Student: The target is the nucleotidyltransferase AbiEii toxin of an Actinomycetes type IV toxin-antitoxin system: MPDSIHIVSTSNASDLGLIALADLAVAASGTPYRVVGGQMVRLLTHIYPIPGVMERATTDADAGVDELTATGLGLHSALLDQGYTAESGNHYAKELVGQGRLEVDILVPRSVSAKTVRLGGRGFDPIPGLNFALARSPTCVEVNVNLQDGRLLRFVVPIPDVEAALVLKLLAWQKRLAEKDLRDVAALLEIAHAHRESFSQPWYLDDVARAARGERRDAALAAYQTADYLDRGGPKDVHIQPARLRALIERHIRNPK

The starting minibinder has 92 residues: TIATIIANIKIIIPQGKKILAEIVAVEEKIQAAKKRSSSSSSSSSSSSSSRRDREELKELKELLRRLQRILKELKRILQDELEDLLLEIRES

Predicted structure:
Amino acid sequence: MPDSIHIVSTSNASDLGLIALADLAVAASGTPYRVVGGQMVRLLTHIYPIPGVMERATTDADAGVDELTATGLGLHSALLDQGYTAESGNHYAKELVGQGRLEVDILVPRSVSAKTVRLGGRGFDPIPGLNFALARSPTCVEVNVNLQDGRLLRFVVPIPDVEAALVLKLLAWQKRLAEKDLRDVAALLEIAHAHRESFSQPWYLDDVARAARGERRDAALAAYQTADYLDRGGPKDVHIQPARLRALIERHIRNPK
Amino acid sequence: TIATIIANIKIIIPQGKKILAEIVAVEEKIQAAKKRSSSSSSSSSSSSSSRRDREELKELKELLRRLQRILKELKRILQDELEDLLLEIRES
């Protein structure tokens, strides 16, 4: 049974992101995918509430798909049929008159270097850890939305479990050093700290044997490098407390050394 | 927890079968392209047609390498899930 959540949208950016997510849910119907990126973390914070976390708007919808799905034309044609334009390989946009742009990105697993991967004449951005997320049972979320103008949206999307989401965000942070990825890592660790006993997927990031290989090992390396980075650099960013982040990492993630 | 790991394995296996089927299909396309290239002794065909065949073959070989890497990754993930399952059974 899907988890059911209710979102009251209070900004134009949030409206655009949620409409794009609803469009993705329709276009990708019957296609194996996971909602990733900022919407993934947003939906997980609604399923697993944590104290003091302020929801932030995300303007786009990101879908992780396998490489065969990406090279097929099914999802591509479905987005075009909704009025989206394919702008740069994996990026789709549609203008809403008087509101702004809807944006959908299609992402593929990392199969080569970090550079854009060309599949079927289209370029795709590979992301590390996506194969791990695609290999696990999704968390299906029924999303009920009240838009600012009174419209109602109702749709179902698959997202990764919290452990897979943390793997994705740690590897994304390591790759591109974006502050929002670091905030997402912190939020996902807080979710695990408060809620991991209720997770349906086993949490093995703190396990000696199971975290010694594969994507869990890669994520553990990234996590401890992040803790070391914050300890050495001192706090330039007042939004993240390095000592708390290290404590959360040490509690929930095996030290790979 | 055992049931969850088994559900994950059930997701991986069809993905692997799909990749294997695509590898076979691409290998057949590569053999057909090689056959056209080796029999292109016709004096009436243009050199741009021969270039297109070589470019197609190069693209097919790149796709095959990518599919083989994807299969290798799925095999590794499946092996990890199976080991997790065995450890969970032994620990129960």
């Amino acid at each position: 049974m899907p988890d059911s959540i209710h979102i009251v949208s209070t900004s134009n950016a949030s409206d655009l992101g949620l409409i794009a997510l609803a469009d993705l849910a329709v276009a990708a119907s019957g296609t194996p995918y996971r909602v990733v990126g900022g919407q993934m973390v947003r939906l997980l914070t609604h399923i697993y509430p944590i104290p003091g976390v302020m929801e932030r708007a995300t303007t786009d919808a990101d879908a992780g798909v396998d490489e065969l799905t990406a090279t097929g034309l099914g999802l591509h044609s479905a987005l075009l049929d909704q009025g989206y334009t394919a702008e740069s390989g994996n990026h789709y946009a549609k203008e809403l008159v008087g509101q702004g742009r809807l944006e959908v990105d299609i992402l593929v697993p990392r199969s080569v270097s970090a550079k854009t991967v060309r599949l079927g004449g289209r370029g795709f951005d590979p992301i590390p850890g996506l194969n791990f997320a695609l290999a696990r049972s999704p968390t299906c979320v029924e999303v009920n939305v009240n838009l600012q103008d009174g419209r109602l949206l109702r749709f179902v999307v698959p997202i990764p479990d919290v452990e897979a989401a943390l793997v994705l965000k740690l590897l994304a942070w390591q790759k591109r050093l974006a502050e929002k990825d670091l905030r997402d890592v912190a939020a996902l660790l807080e979710i695990a700290h408060a809620h991991r006993e209720s997770f349906s997927q086993p949490w093995y990031l703190d396990d000696v044997a199971r975290a010694a290989r594969g994507e869990r090992r890669d994520a553990a390396l990234a996590a401890y490098q992040t803790a070391d980075y914050l300890d050495r650099g001192g706090p330039k960013d007042v939004h993240i407390q390095p000592a708390r982040l290290r404590a959360l990492i040490e509690r929930h993630i095996r030290n790979p050394k | 927890t055992i049931a969850t790991i088994i559900a994950n394995i059930k997701i991986i296996i069809p993905q692997g079968k799909k990749i294997l089927a695509e590898i076979v299909a691409v290998e057949e396309k590569i053999q057909a392209a090689k056959k056209r290239s080796s029999s292109s002794s016709s004096s009436s065909s243009s050199s741009s047609s021969s270039r297109r065949d070589r470019e197609e073959l190069k693209e097919l070989k790149e796709l095959l390498r990518r599919l083989q890497r994807i299969l290798k990754e799925l095999k590794r993930i499946l092996q990890d899930e199976l080991e997790d399952l065995l450890l969970e059974i032994r620990e129960s």

Where do they meet?

Tutor: The binder's first helix runs along the target's Ser200 to Tyr204, Ala135 to Ser137, and Leu68. Its second passes the target's Glu67, Ser111 and Asn131, then a charged patch including Arg210, Arg213, Glu215 and Arg216. All structures and binding changes here are computed predictions rather than measurements.

Student: Does I77L improve the fit to the target?

Tutor: Yes, predicted binding improves, and this becomes the current lead. Both isoleucine and leucine at this second-helix position rest against the target's Asn131, so the contacts don't explain the gain. Leucine branches farther from the backbone and may suit the helix better.

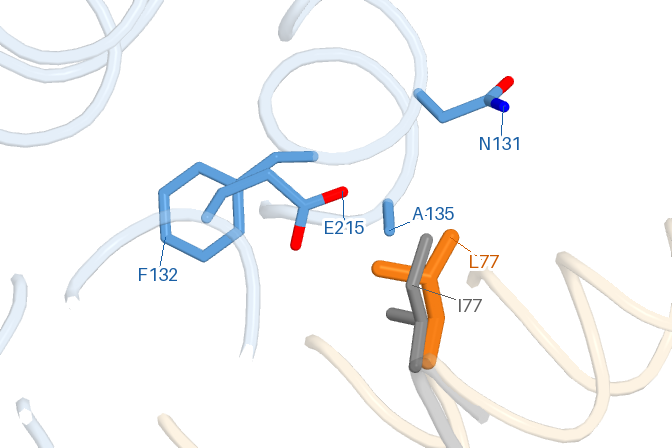
I77L near the target's Asn131 and Phe132, with the old side chain gray, the new one orange and target residues blue. Each close-up shows one of several predicted models, with close polar atoms joined by dashes; the text goes by what most predictions agree on, which may be fewer bonds.

Student: Is Q15R an improvement or a regression?

Tutor: Neither; it is predicted to perform on par. In the first helix, Gln15 only grazes the target's Leu134, while arginine hydrogen-bonds to the target's Asn131. That bond may merely replace one with water. Gln15 stays.

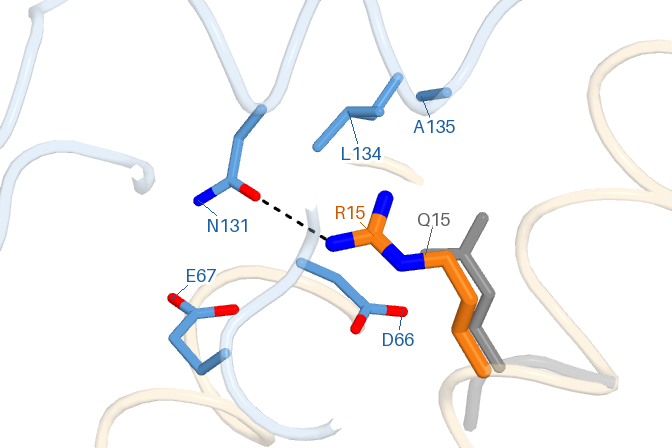
Q15R near the target's Asn131 and Leu134.

Student: Is I11K+L77I better, worse or the same?

Tutor: Far worse, by prediction, with no reliable binding arrangement. The binder's Ile11 normally lies against the target's Ala135, Arg136 and Ser137. Since the starting design docks with Ile77, suspicion falls on Lys11, which would put a positive charge beside Arg136.

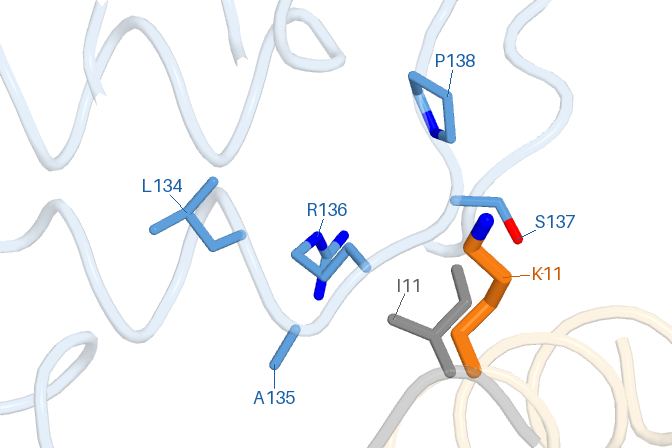
I11K beside the target's Ala135, Arg136 and Ser137.

Student: Is E81P+L87A likely to make the binder stickier?

Tutor: No, it is predicted to be less sticky. In the second helix, Glu81 loses its faint touch on the target's Arg136, and Ala87 lacks leucine's contact with the target's Arg210. Some first-helix contacts go too, although the binder's Glu83 gains a salt bridge to Arg213. Proline may distort the helix, but the replacements can't be separated.

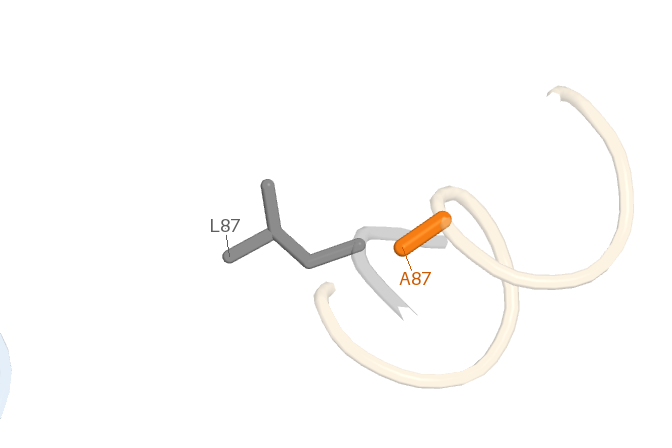
L87A, with the old binder laid onto the new pose and no target residue close enough to draw.

Student: Does L87D improve complementarity?

Tutor: No, modelled binding worsens. Asp87 still touches the target's Arg210 and adds a salt bridge to Arg213, but the binder's Asp80 loses its salt bridge and backbone hydrogen bond to that same arginine. The new acid seems to compete for a partner already taken.

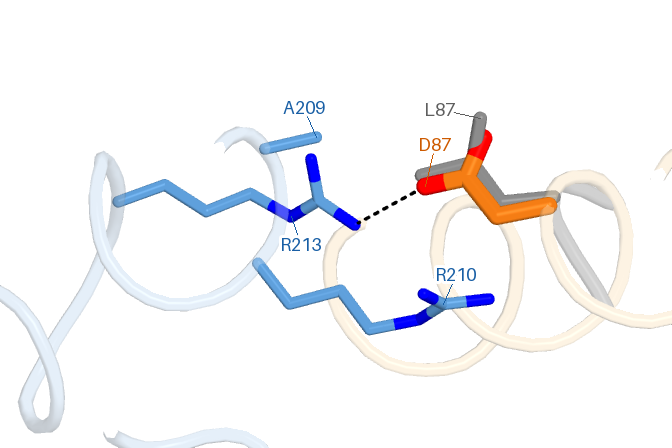
L87D with the target's Arg210 and Arg213.

Student: Is A7V+R76Q an advance or a setback?

Tutor: A large predicted setback. First-helix position 7 just brushes the target's Ser137 either way, while the binder's Asn8 loses its hydrogen bond there. In the second helix, Gln76 gives up arginine's salt bridge to the target's Glu215, and a new hydrogen bond from the binder's Glu73 to Asn131 doesn't compensate. The lost charge pair is a plausible cause, though Val7 may contribute.

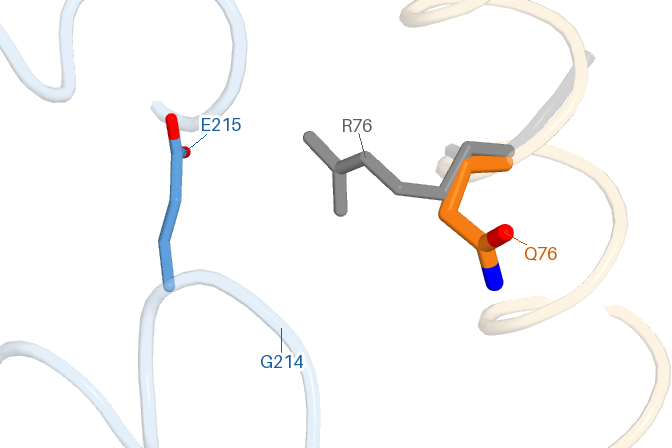
R76Q near the target's Gly214 and Glu215.

Student: How does R69H+E91N compare with the current lead?

Tutor: It is predicted to be worse. In the second helix, His69 keeps arginine's contact with the target's Val112 and adds a hydrogen bond to the Ser111 backbone. Asn91 escapes the target's like-charged Asp207 but forfeits the salt bridge to Arg210, and the binder's Ile5 and Asp80 also lose contacts. These losses may outweigh the gain.

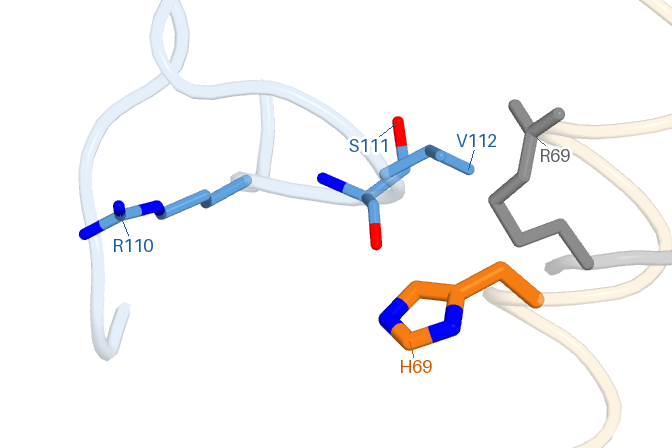
R69H beside the target's Ser111 and Val112.

Student: Is R76E likely to make it stickier?

Tutor: No, it is expected to be far less sticky. The salt bridge to the target's Glu215 disappears, as does the contact between the binder's Ile5 and the target's Tyr204. The binder's Glu73 and Asp80 already sit near Glu215, so Arg76 probably offsets an acidic cluster. Neither glutamate nor the earlier glutamine can do that.

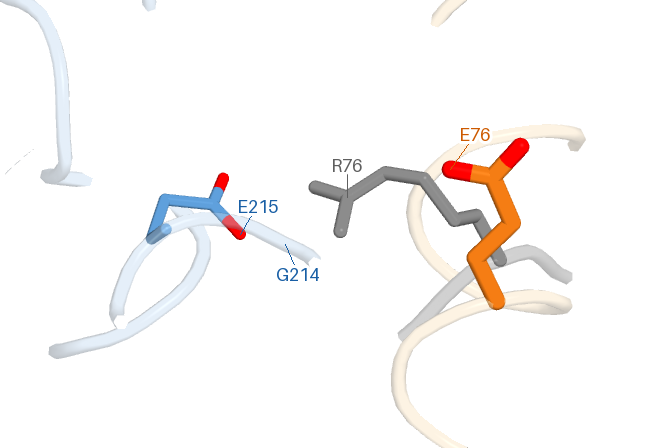
R76E near the target's Gly214 and Glu215.

Student: Does R69V+E91Y improve the interface?

Tutor: No, predicted binding worsens sharply. Val69 loses touch with the target's Val112, and Tyr91 offers no lasting contact in place of the salt bridge to Arg210. The binder's Ile5 again leaves Tyr204. Both variants lacking Glu91 fare poorly, but both also change position 69.

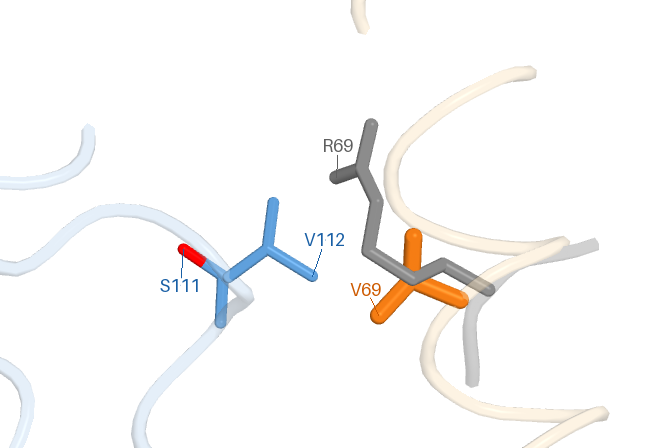
R69V near the target's Ser111 and Val112.

Student: Is R69A alone an improvement or a regression?

Tutor: Neither; it is on par in the predictions, so Arg69 stays. Alanine still touches the target's Val112, suggesting that arginine's length and charge are dispensable. That points toward losing Glu91 as the trouble in those pairs, though histidine or valine could carry its own cost.

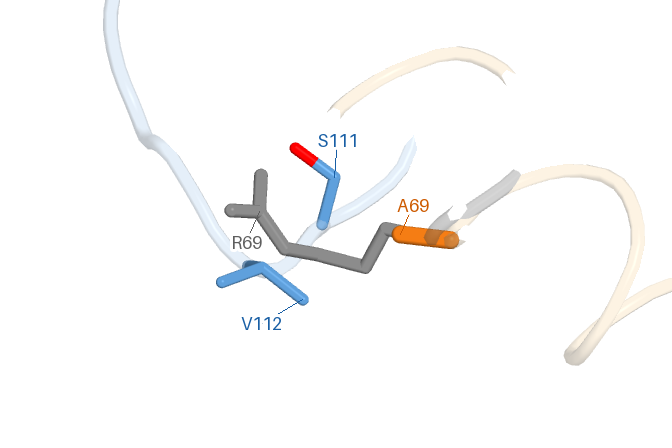
R69A near the target's Ser111 and Val112.

Student: Is L77V+E83Q better, worse or the same?

Tutor: Worse, as modelled. The shorter Val77 only skims the target's Asn131 and Ala135, while Gln83, farther along the helix, leans on the target's Arg213 as glutamate does. Looser packing at 77 would fit leucine's earlier advantage over isoleucine, but removing a negative charge beside Arg213 may matter too.

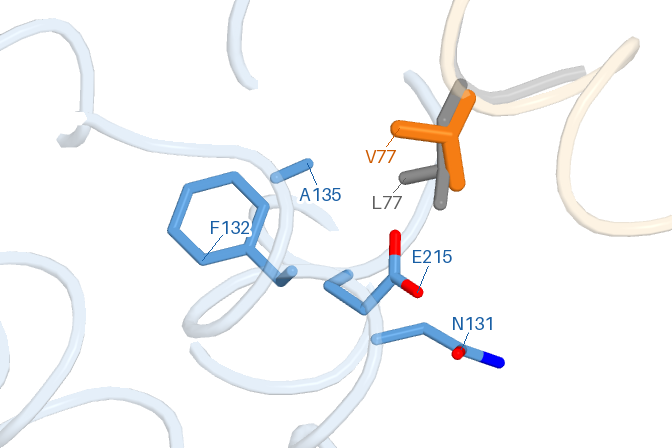
L77V near the target's Asn131 and Ala135.

Student: Would D84E make the binder stickier?

Tutor: No, it is predicted to be far less sticky, with no dependable placement on the target. Asp84, in the second helix, forms salt bridges with the target's Arg213 and Arg216, touches Tyr204 and Arg210, and makes a backbone hydrogen bond with Arg210. Glutamate keeps the charge but is one carbon longer, so this site apparently demands exact reach.

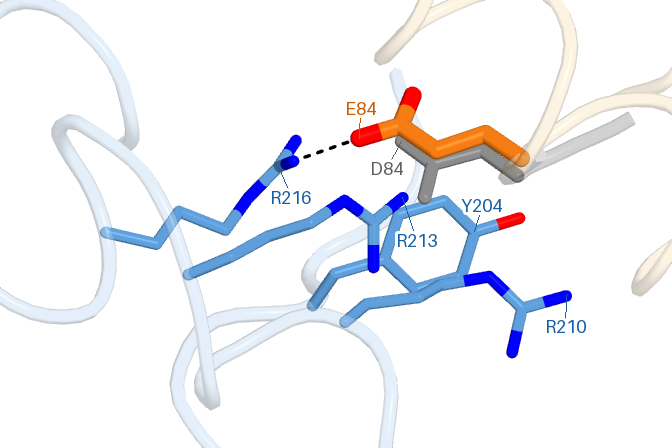
D84E among the target's Tyr204, Arg210, Arg213 and Arg216.

Student: Does D80E+D84K improve complementarity?

Tutor: No, computed binding worsens greatly, and the docking is uncertain. The binder's Asp80 normally holds the target's Arg213 through a salt bridge and a backbone hydrogen bond. Lys84 would bring a longer, positive side chain among the target's arginines, which could explain the result by itself, so Glu80's effect is unknown.

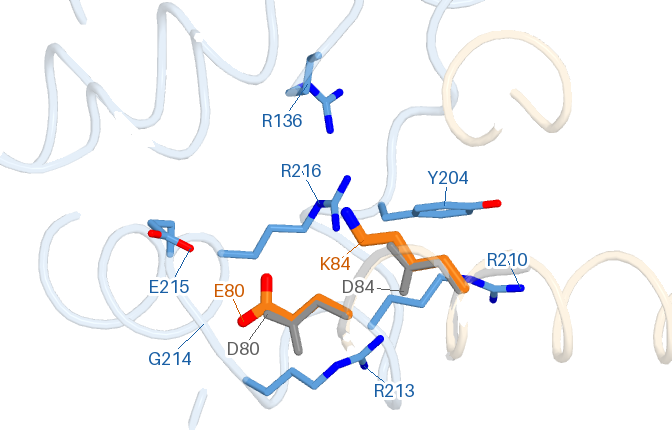
D80E+D84K laid onto the earlier design's pose, near the target's Arg210, Arg213 and Arg216.

Student: Is I11Y+D84E a gain or a loss?

Tutor: A large predicted loss, again without a trustworthy complex. Tyrosine might crowd the target's Ala135 to Ser137, where the binder's Ile11 sits. However, D84E alone already upsets docking, so Tyr11 can't be judged.

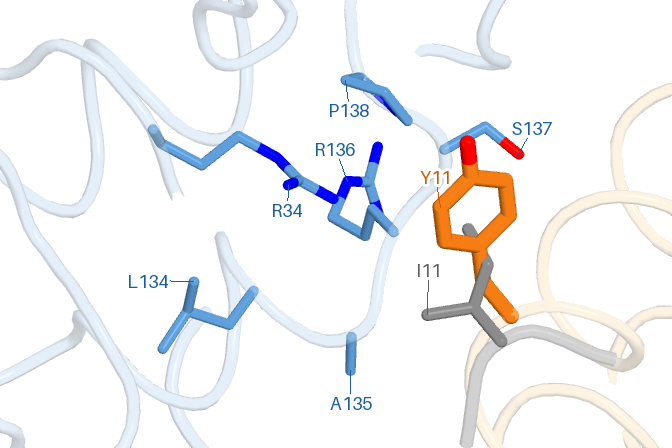
I11Y beside the target's Ala135, Arg136 and Ser137.

Student: How does R66Q+I70A compare?

Tutor: It is predicted to be better, and becomes the current lead. In the second helix, Arg66 touches the target's Leu119, whereas Gln66 only brushes Ser111 and Val112. Ala70 keeps isoleucine's contact with the target's Glu67. The binder's Gln15 gains a hydrogen bond to the target's Asp66, while Asn8 loses one to Ser137 and Lys18 leaves Leu68. Smaller side chains may let the helices settle differently, but neither replacement can be credited alone.

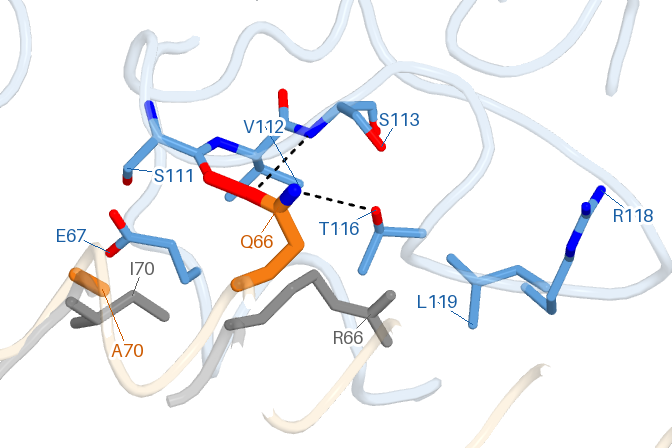
R66Q+I70A near the target's Glu67, Ser111, Val112 and Leu119.

Student: On this new lead, is R69A likely to add stickiness?

Tutor: No, predicted binding is about unchanged, so Arg69 stays. Arginine now rests on the target's Ser111, while alanine merely grazes Arg110. Again, the long side chain seems to contribute little.

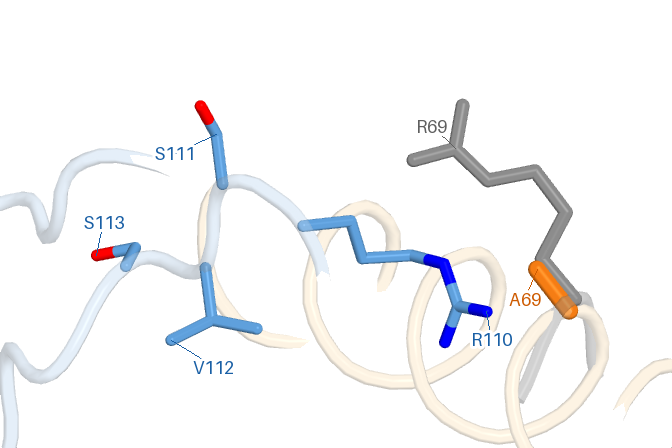
R69A near the target's Arg110 and Ser111.

Student: Which design is best overall?

Tutor: The one carrying R66Q+I70A+I77L, predicted to bind far better than the start, with a confidently modelled interface: TIATIIANIKIIIPQGKKILAEIVAVEEKIQAAKKRSSSSSSSSSSSSSSRRDREELKELKELLRQLQRALKELKRLLQDELEDLLLEIRES

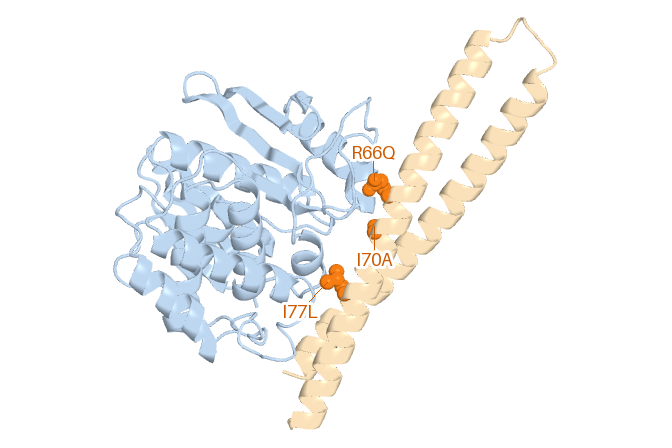
The final complex, with the target pale blue, the binder pale orange and side chains that differ from the start as orange spheres.

Student: What does this target want from a binder?

Tutor: The predictions favor carefully placed charges along the second helix. Keep the short Asp84 among the target's Arg210, Arg213 and Arg216, and the positive Arg76 opposite Glu215. Asp80 facing Arg213 and Glu91 facing Arg210 also look worth keeping, though neither is tested alone.

They also favor nonpolar side chains at the binder's Leu77, against Asn131 and Phe132, at Leu87, against Arg210, and at Ile11, against Ala135 to Ser137. The smaller Gln66 and Ala70 help as a pair, while position 69 tolerates alanine and position 15 arginine.

They argue against lengthening Asp84, placing an acid at 76 or 87, putting lysine at 11 and, less certainly, introducing proline at 81. An added hydrogen bond or salt bridge need not help, especially if it displaces an existing one.